# Shaping a helical minibinder against a MerR-type domain

The target is an HTH merR-type domain-containing protein from Bacillales. Its binding site, built mostly from helices, mixes nonpolar side chains with charged and polar groups. A binder must cover the greasy surface while giving a partner to any polar group it takes away from water.

Target sequence: MFKIGDFSMLSKVPVKTLRYYDQIDLLKPKQIDQDSGYRYYSAEQLLEVNRIFFLYKELGFTLKQMGQLLREDISVEQIQGMFLLKESEIQQLIEKEQQKLARIKERMHLIKREGCVEKNKRSSSNRLKKQTHHVFSIPWNC

Starting binder, 64 residues: MTLSEAFRKAERIKRILARAEKAGASVETIRRTWERQQDIYNDEERDAILTAVTFSALKEFLLQ

Backbone model:
């Protein structure tokens, strides 16, 4: 059994976060010493920390959703349903980001075209003033 | 790796850690043991192991 400080070092989870996990019943200490009141964790609970990290950081479930997924009485059908909902949520986020990227690319294209029009306008004006303009040496492909 | 295989490997990791702890292994020895167990498997294998361990509802099905 390990005190919360040693378990924090083993799991690479801050003590404050381990206390929060206990408070929300996401990860409970294996034992609480009746004499000292100290929380003690077992070495096999390192796998429980890794599954929390996996669900949260890798798959993007909220702490509330993880509390539901980690219930002992959860059915296979409920697990499948939560994963299908997460898949749909992530697909919608991907679509949003793709639309944002397309809007950025369109703005970049408009700025590049506007820059070419403005420089062509300057070249025509410079021609009237008998000036040589360096517009043709610009790296942009007009 | 099948989910049944992943569950057996997760149970093996738990037993290794529990035996080391029961034998009075130091915090540093537990840390090295834990890190070694994580390095054995690639990312896909670790994901399978964590999936099997995460869902207690699958435990009784996989141990049959």
């Amino acid at each position: 059994m390990f005190k919360i400080g040693d378990f924090s070092m083993l799991s690479k989870v801050p003590v404050k976060t381990l206390r929060y996990y206990d408070q929300i019943d996401l990860l409970k200490p294996k034992q609480i010493d009746q004499d000292s009141g100290y929380r003690y964790y077992s070495a096999e609970q390192l796998l429980e920390v890794n599954r929390i990290f996996f669900l949260y950081k890798e798959l993007g479930f909220t702490l509330k959703q993880m509390g539901q997924l980690l219930r002992e009485d959860i059915s296979v059908e409920q697990i499948q349903g939560m994963f299908l909902l997460k898949e749909s949520e992530i697909q919608q986020l991907i679509e949003k980001e793709q639309q944002k990227l397309a809007r950025i690319k369109e703005r970049m294209h408009l700025i590049k075209r506007e820059g070419c029009v403005e420089k062509n306008k300057r070249s025509s004006s410079n021609r009237l003033k008998k000036q040589t303009h360096h517009v043709f040496s610009i790296p942009w492909n007009c | 790796m099948t989910l049944s295989e992943a569950f057996r490997k997760a149970e093996r990791i738990k037993r290794i850690l529990a035996r080391a702890e029961k034998a009075g292994a130091s915090v540093e020895t537990i840390r090295r043991t834990w890190e070694r167990q994580q390095d054995i498997y690639n990312d896909e294998e670790r994901d399978a192991i964590l999936t099997a361990v995460t869902f207690s509802a699958l435990k009784e099905f996989l141990l049959q």

All structures and outcomes here come from computation, not measurement. Each step makes one or two replacements in the binder and compares the result with the reference, the best design so far.

## Step 1: L17M and D47E

This variant's engagement with the target likely intensifies. Binder M17 rests on target A43, as leucine did. Binder E47, one methylene longer than aspartate, lies against target F54, which D47 only grazed, while binder I13 loses target L47. The extra reach may help, but either replacement could be responsible. Both enter the reference.

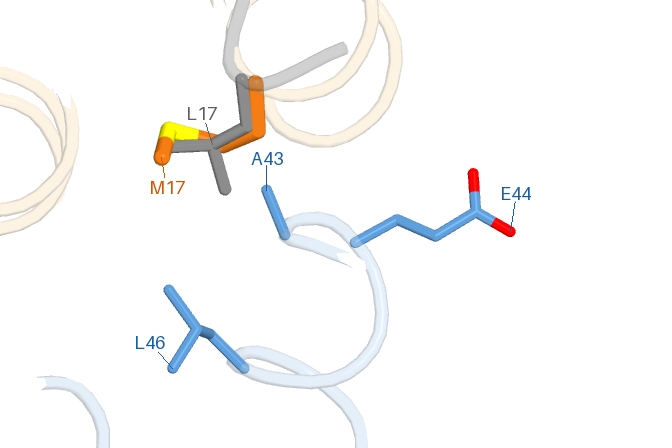
L17M near target A43, E44 and L46, with the old side chain gray, the new one orange and target residues blue. The close-ups each come from a single predicted structure, whose polar contacts are dashed; some don't hold up in repeat predictions, and the text doesn't count them.

## Step 2: A57I

The A57I variant should bind about as well as the reference. This binder loop position trades target S75 for I74, and binder V53 gains contact with target R51. The added bulk brings no evident benefit, so alanine stays.

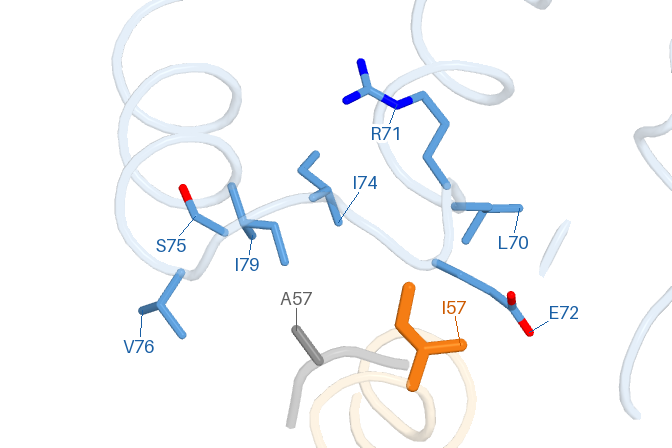
A57I beside target I74, S75 and V76.

## Step 3: E21V

With E21V, the binder's predicted hold is much looser. E21, in binder helix 1, hydrogen-bonds to the backbone of target M1 and A43 and lies against F2, S42 and A43. Valine's side chain cannot make those bonds, which may explain why the variant has no reliable placement on the target. E21 stays.

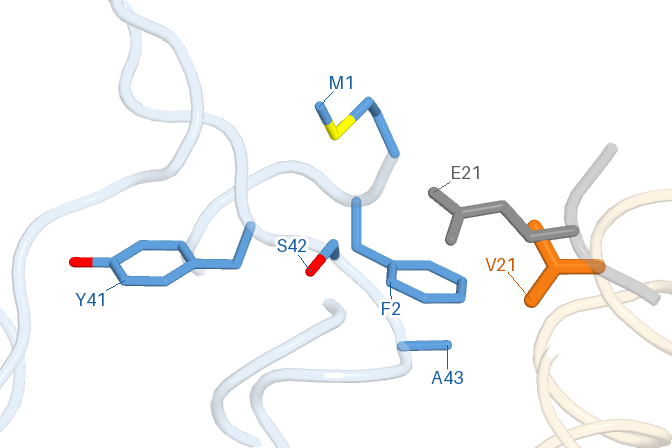
E21V near target M1, F2, S42 and A43.

## Step 4: T54L and A57S

The predicted change in binding for this pair is an increase. In binder helix 3, T54 touched target L55; leucine also reaches I79 and F83. Binder S57 leaves target S75 and only brushes I74 and V76. Nearby, binder F55 exchanges target F83 for V76, and binder L50 and V53 gain target L47 and R51, respectively.

Leucine's fit among nonpolar residues is a plausible cause, though it is not separated from the serine. Both replacements are carried forward.

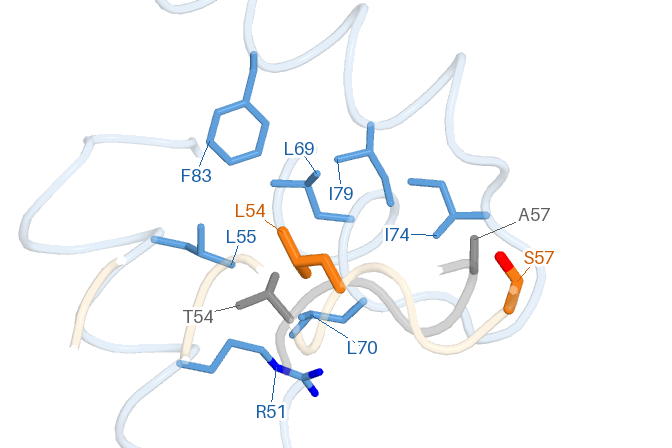
T54L and A57S, with target L55, I74, I79 and F83.

## Step 5: V27L and L54W

With these replacements, predicted affinity falls sharply. In binder helix 2, L27 keeps target F2, D6 and L10 and adds M9. Binder W54 gives up target L55, I79 and F83 for R51, and binder F55 loses target V76 and I79. Tryptophan may be too bulky for leucine's place, although V27L could contribute. Neither is kept.

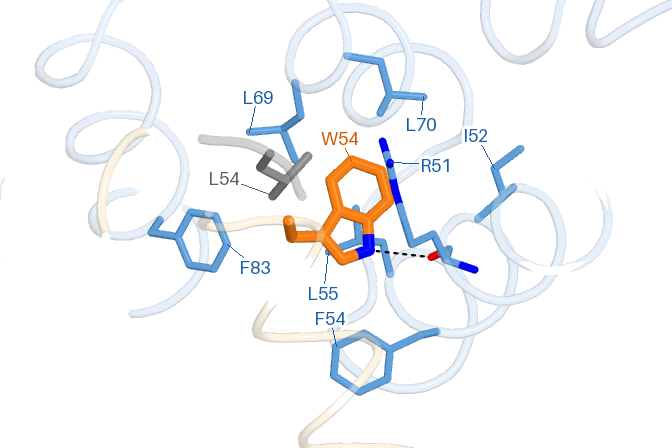
L54W among target R51, L55 and F83.

## Step 6: L54F and L58G

This variant's engagement likely fades a great deal. Binder F54 retains target L55 and I79 and reaches L69 and L70, but loses F83. Glycine removes the binder's loop contact between position 58 and target V76, and binder L50 loses target L47. Either an ill-fitting ring or a looser loop could be responsible. The reference stands.

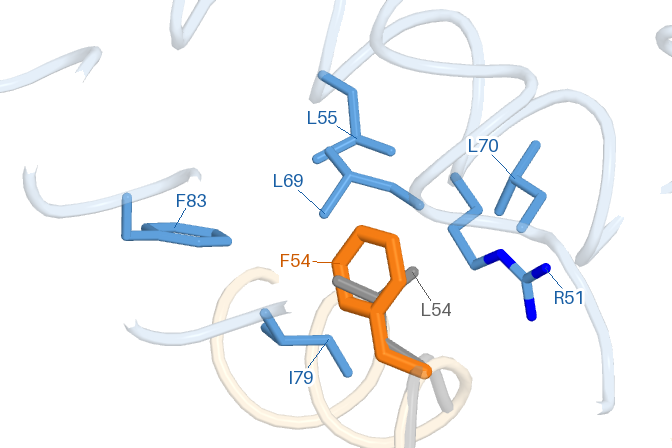
L54F among target L55, L69, L70, I79 and F83.

## Step 7: M17K and R31L

This variant should bind far less tightly than the reference. Binder M17 covered target A43 and binder R31 lay against target L10; now the complex cannot be modelled with confidence. Lysine brings charge to a nonpolar contact, while leucine removes arginine's charge and reach. Their effects cannot be separated, and both are discarded.

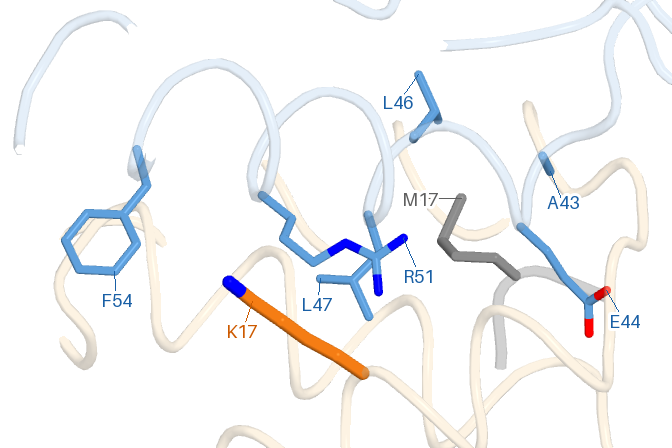
M17K near target A43, E44 and L47, with the variant laid onto the earlier design's pose.

## Step 8: V27M and E47D

The expected effect of this pair is a much looser hold. Binder M27 still meets target F2, D6 and L10. Binder D47 still touches target F54 and remains near the like charge of target E58. Binder V53 even gains target L47 and a backbone hydrogen bond to R51. The contacts do not explain the loss, and the reference is unchanged.

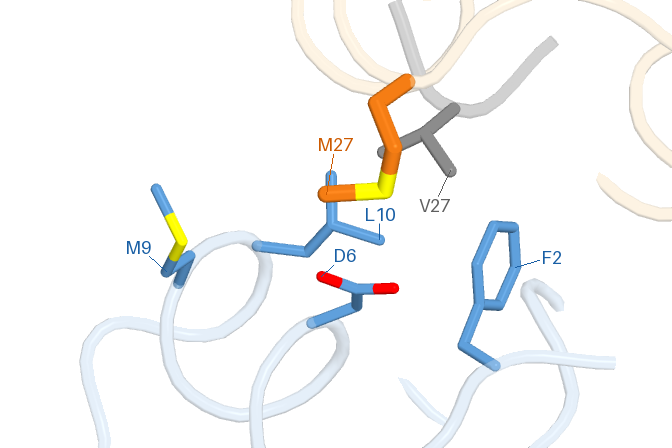
V27M beside target F2, D6, M9 and L10.

## Step 9: M17L and E47D

The computed change in binding is a large decrease. These replacements undo step 1. Binder L17 and D47 still touch target A43 and F54, respectively, and binder V53 gains the same contacts as in step 8. However, binder A18 loses target E44, L50 loses target L47, and L54 loses target I79.

Sharing E47D with step 8 makes aspartate a suspect, though neither step tests it alone. M17 and E47 remain.

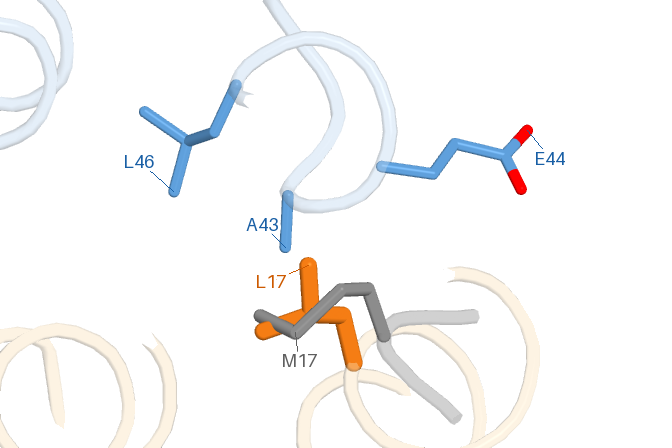
M17L near target A43, E44 and L46.

## Step 10: R46M and L58I

With R46M and L58I, predicted affinity falls. Binder R46 formed a salt bridge with target E58, whereas neutral methionine finds no lasting contact. Binder I58 preserves leucine's contact with target V76. The missing charge pair is the likelier cause, although isoleucine's different branching may matter. Neither is adopted.

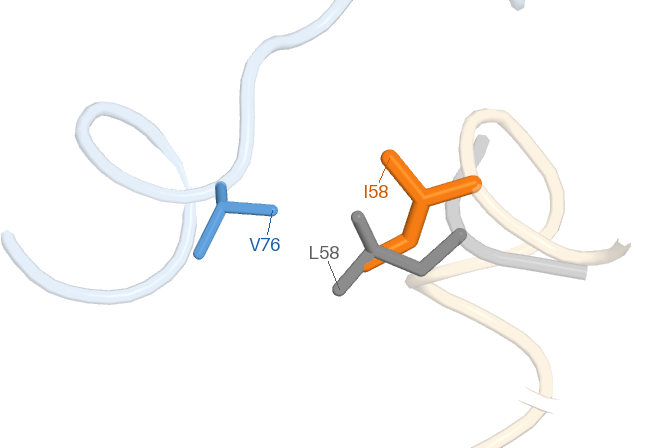
L58I beside target V76.

## Step 11: L54F and S56Y

This variant's engagement likely fades markedly. Binder F54 keeps only target L55, binder F55 loses target V76 and I79, and binder L50 loses target L47. Neither serine nor tyrosine at binder position 56 makes a persistent contact. Together with step 6, this suggests that a rigid ring suits position 54 poorly, though tyrosine could also disturb the loop. The reference stands.

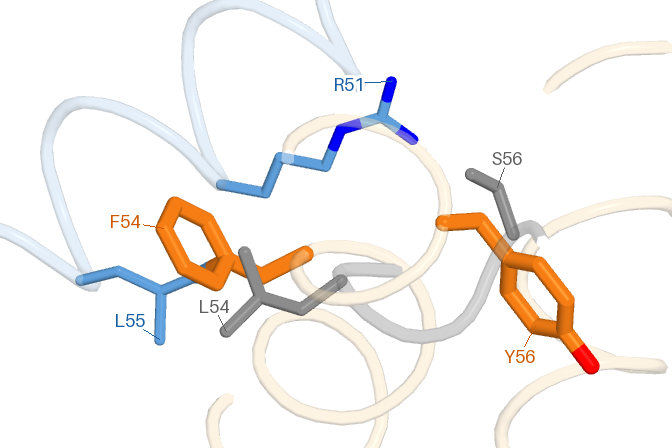
The L54F and S56Y variant near target R51 and L55, with the old binder laid onto the new pose.

## Step 12: E21L and V27Q

This variant should bind much less tightly than the reference. Leucine removes binder E21's hydrogen bonds to the backbone of target M1 and A43, while glutamine brings a polar amide to V27's place against target F2, D6 and L10. No dependable binding arrangement emerges. Step 3 suggests that losing E21 could suffice. Both are dropped.

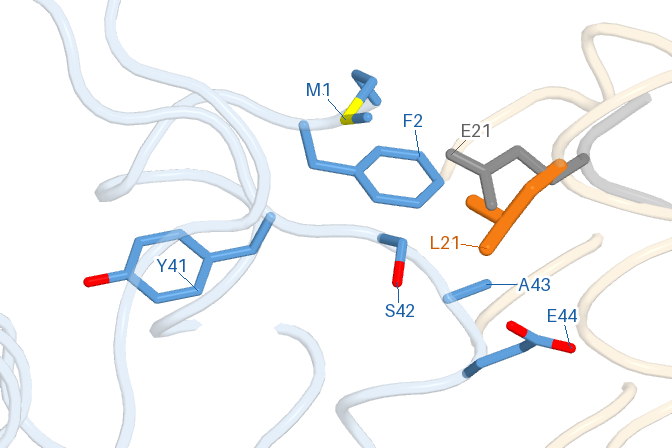
E21L near target M1, S42 and A43, with the variant laid onto the earlier design's pose.

## Step 13: E21K

E21K leaves the predicted hold far looser. The binder's position on the target again becomes uncertain. Lysine is long and polar, but it donates hydrogen bonds, whereas glutamate accepts them. The backbone at target M1 and A43 appears to need an acceptor, so E21 is retained.

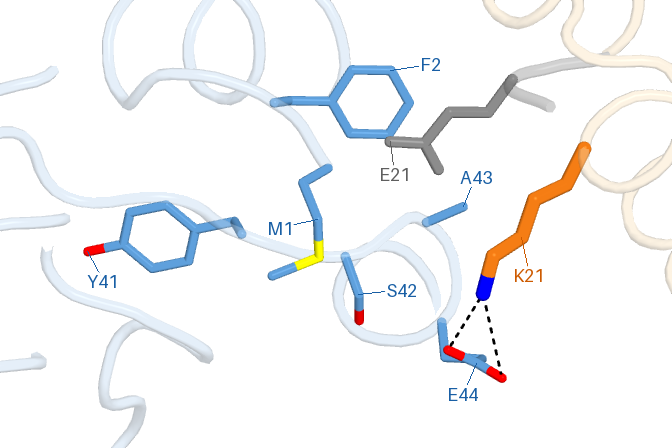
E21K near target M1, S42, A43 and E44.

## Step 14: L50F and V53I

The predicted change in binding is a decrease. Binder F50 keeps target L47, N50 and F54 but loses R51, which binder I53 touches as valine did. Binder I13 regains target L47, yet binder L54 loses target I79 and binder F55 loses target V76. The added bulk may shift helix 3 away from that nonpolar patch. Neither replacement is kept.

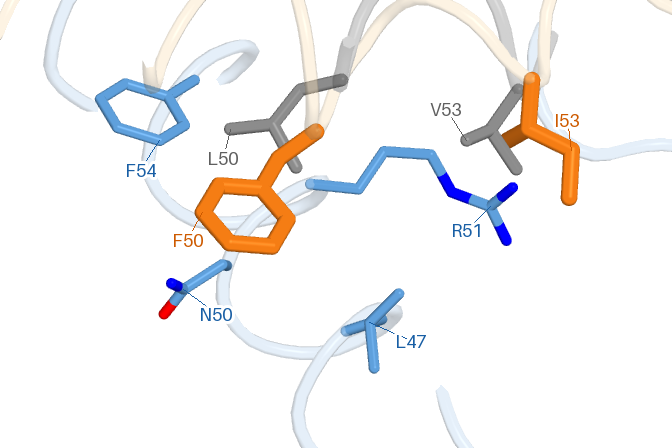
L50F and V53I against target L47, N50, R51 and F54.

## Step 15: V27N

With V27N, expected affinity falls. Binder N27 keeps target F2 but loses D6 and L10. Since this replacement comes alone, the loss belongs to position 27: a polar amide probably covers the phenylalanine and leucine surface less well than compact, nonpolar valine. V27 stays.

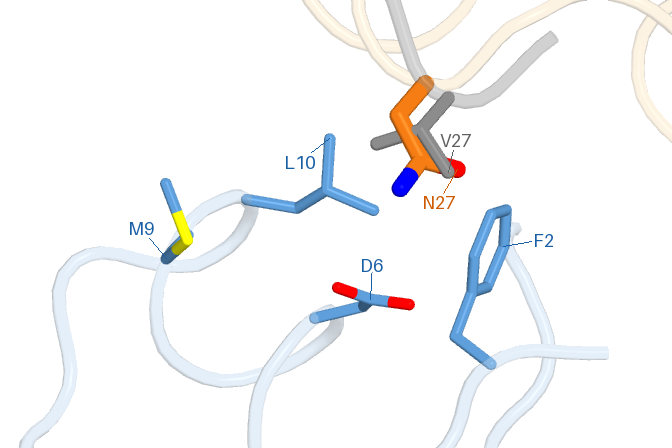
V27N beside target F2, D6 and L10.

## Step 16: Q38N and L54G

This variant's engagement likely fades steeply. Binder Q38 hydrogen-bonded to target N50, which the shorter asparagine scarcely reaches. Glycine at binder position 54 abandons target L55, I79 and F83, and binder L50 and L58 lose target L47 and V76, respectively. Glycine also tends to destabilize helices. Both replacements may be costly, and neither is adopted.

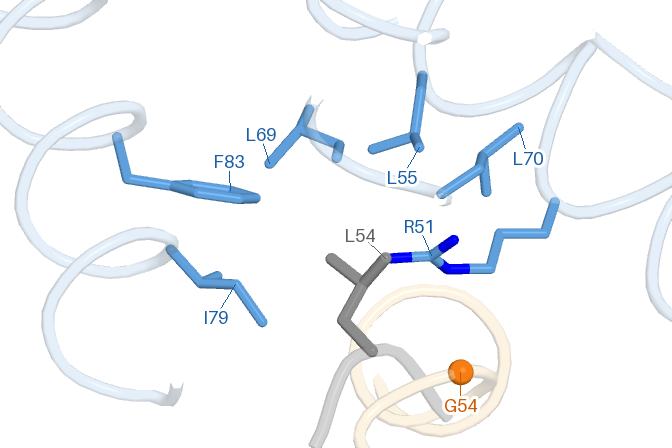
L54G near target L55, I79 and F83.

## Step 17: E21F and T51V

This variant should bind far more weakly than the reference. Phenylalanine cannot reproduce binder E21's hydrogen bonds to the target backbone, and the model yields no trustworthy complex. Binder T51 only skimmed target F54, so the earlier results make position 21 the stronger suspect. Both are set aside.

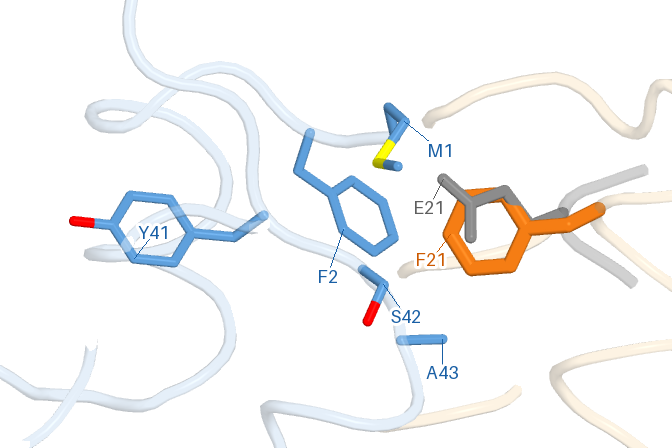
E21F near target M1, F2, S42 and A43.

## Step 18: V53S

With V53S, the predicted hold is tighter. Binder V53 simply rested against target R51. S53 hydrogen-bonds to that arginine through both its side chain and a backbone interaction, and binder L54 now touches R51 too. The backbone bond also appeared in steps 8 and 9, with poor results, so the small hydroxyl side chain is the more persuasive explanation. S53 joins the reference.

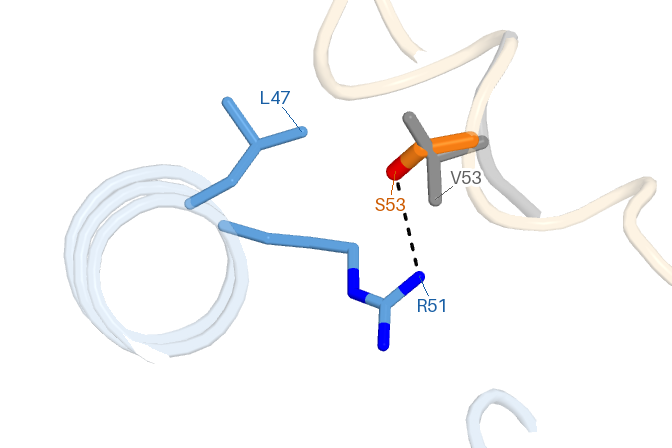
V53S beside target L47 and R51.

## Step 19: E21D

The computed binding for E21D shows essentially no change. Binder D21 preserves the hydrogen bonds to the backbone of target M1 and A43, but loses F2 and S42 and sits near the like charge of E44. Binder M17 gains target E44 and I30 gains target A43, while R31 loses target M9. The carboxylate seems to matter more than side-chain length. The reference keeps E21.

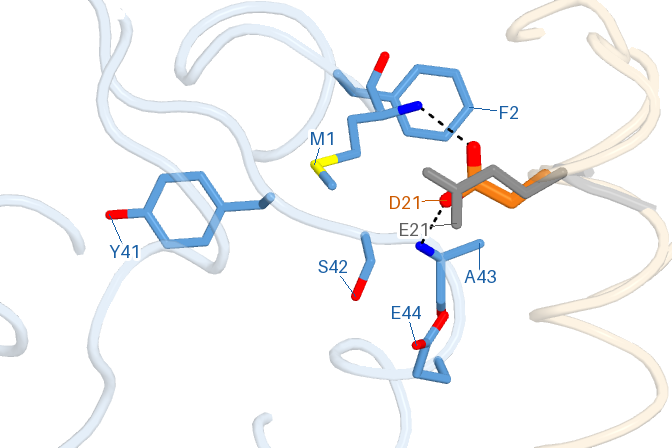
E21D near target M1, F2, S42, A43 and E44.

## What this target wants from a binder

The best design is the reference from step 18, carrying L17M, D47E, V53S, T54L and A57S. It is predicted to bind far better than the starting binder, and its interface is modelled with confidence.

Final binder: MTLSEAFRKAERIKRIMARAEKAGASVETIRRTWERQQDIYNDEEREAILTASLFSSLKEFLLQ

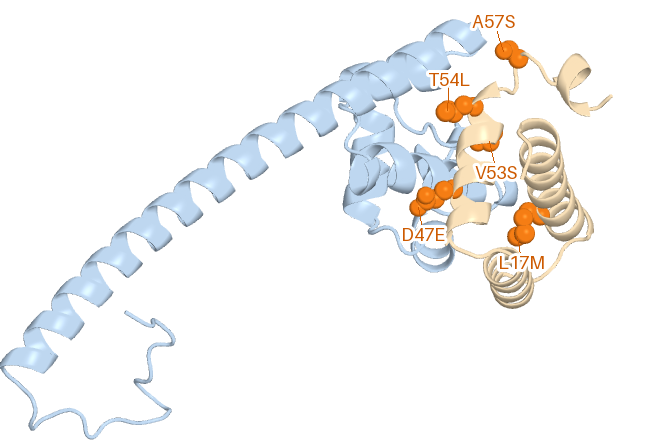
The final complex, with the target pale blue, the binder pale orange and side chains that differ from the start as orange spheres.

In binder helix 1, the predictions favor a carboxylate at position 21, either glutamate or aspartate, facing the backbone of target M1 and A43. They also favor methionine at 17, against target A43, together with glutamate at 47 in helix 3, against target F54.

In helix 2, they favor nonpolar valine at 27, against target F2 and L10. Binder I30 and R31 extend that patch, W34 covers target L46, L47 and N50, and Q38 hydrogen-bonds to target N50. None of these is tested alone.

In helix 3, they favor a small hydrogen-bonding serine at 53 for target R51. With less certainty, because the evidence comes from paired replacements, they favor arginine at 46 opposite target E58, leucine at 50 against target L47 and F54, and leucine at 54 among target L55, L69, I79 and F83. Binder F55 and L58 complete that nonpolar patch at target V76.

The clearest things to avoid are a nonpolar or positive side chain at binder position 21 and asparagine at 27. The predictions also caution against aromatic rings at 50 or 54, glycine at 54 or 58, and aspartate at 47, although each of those comes with a second replacement.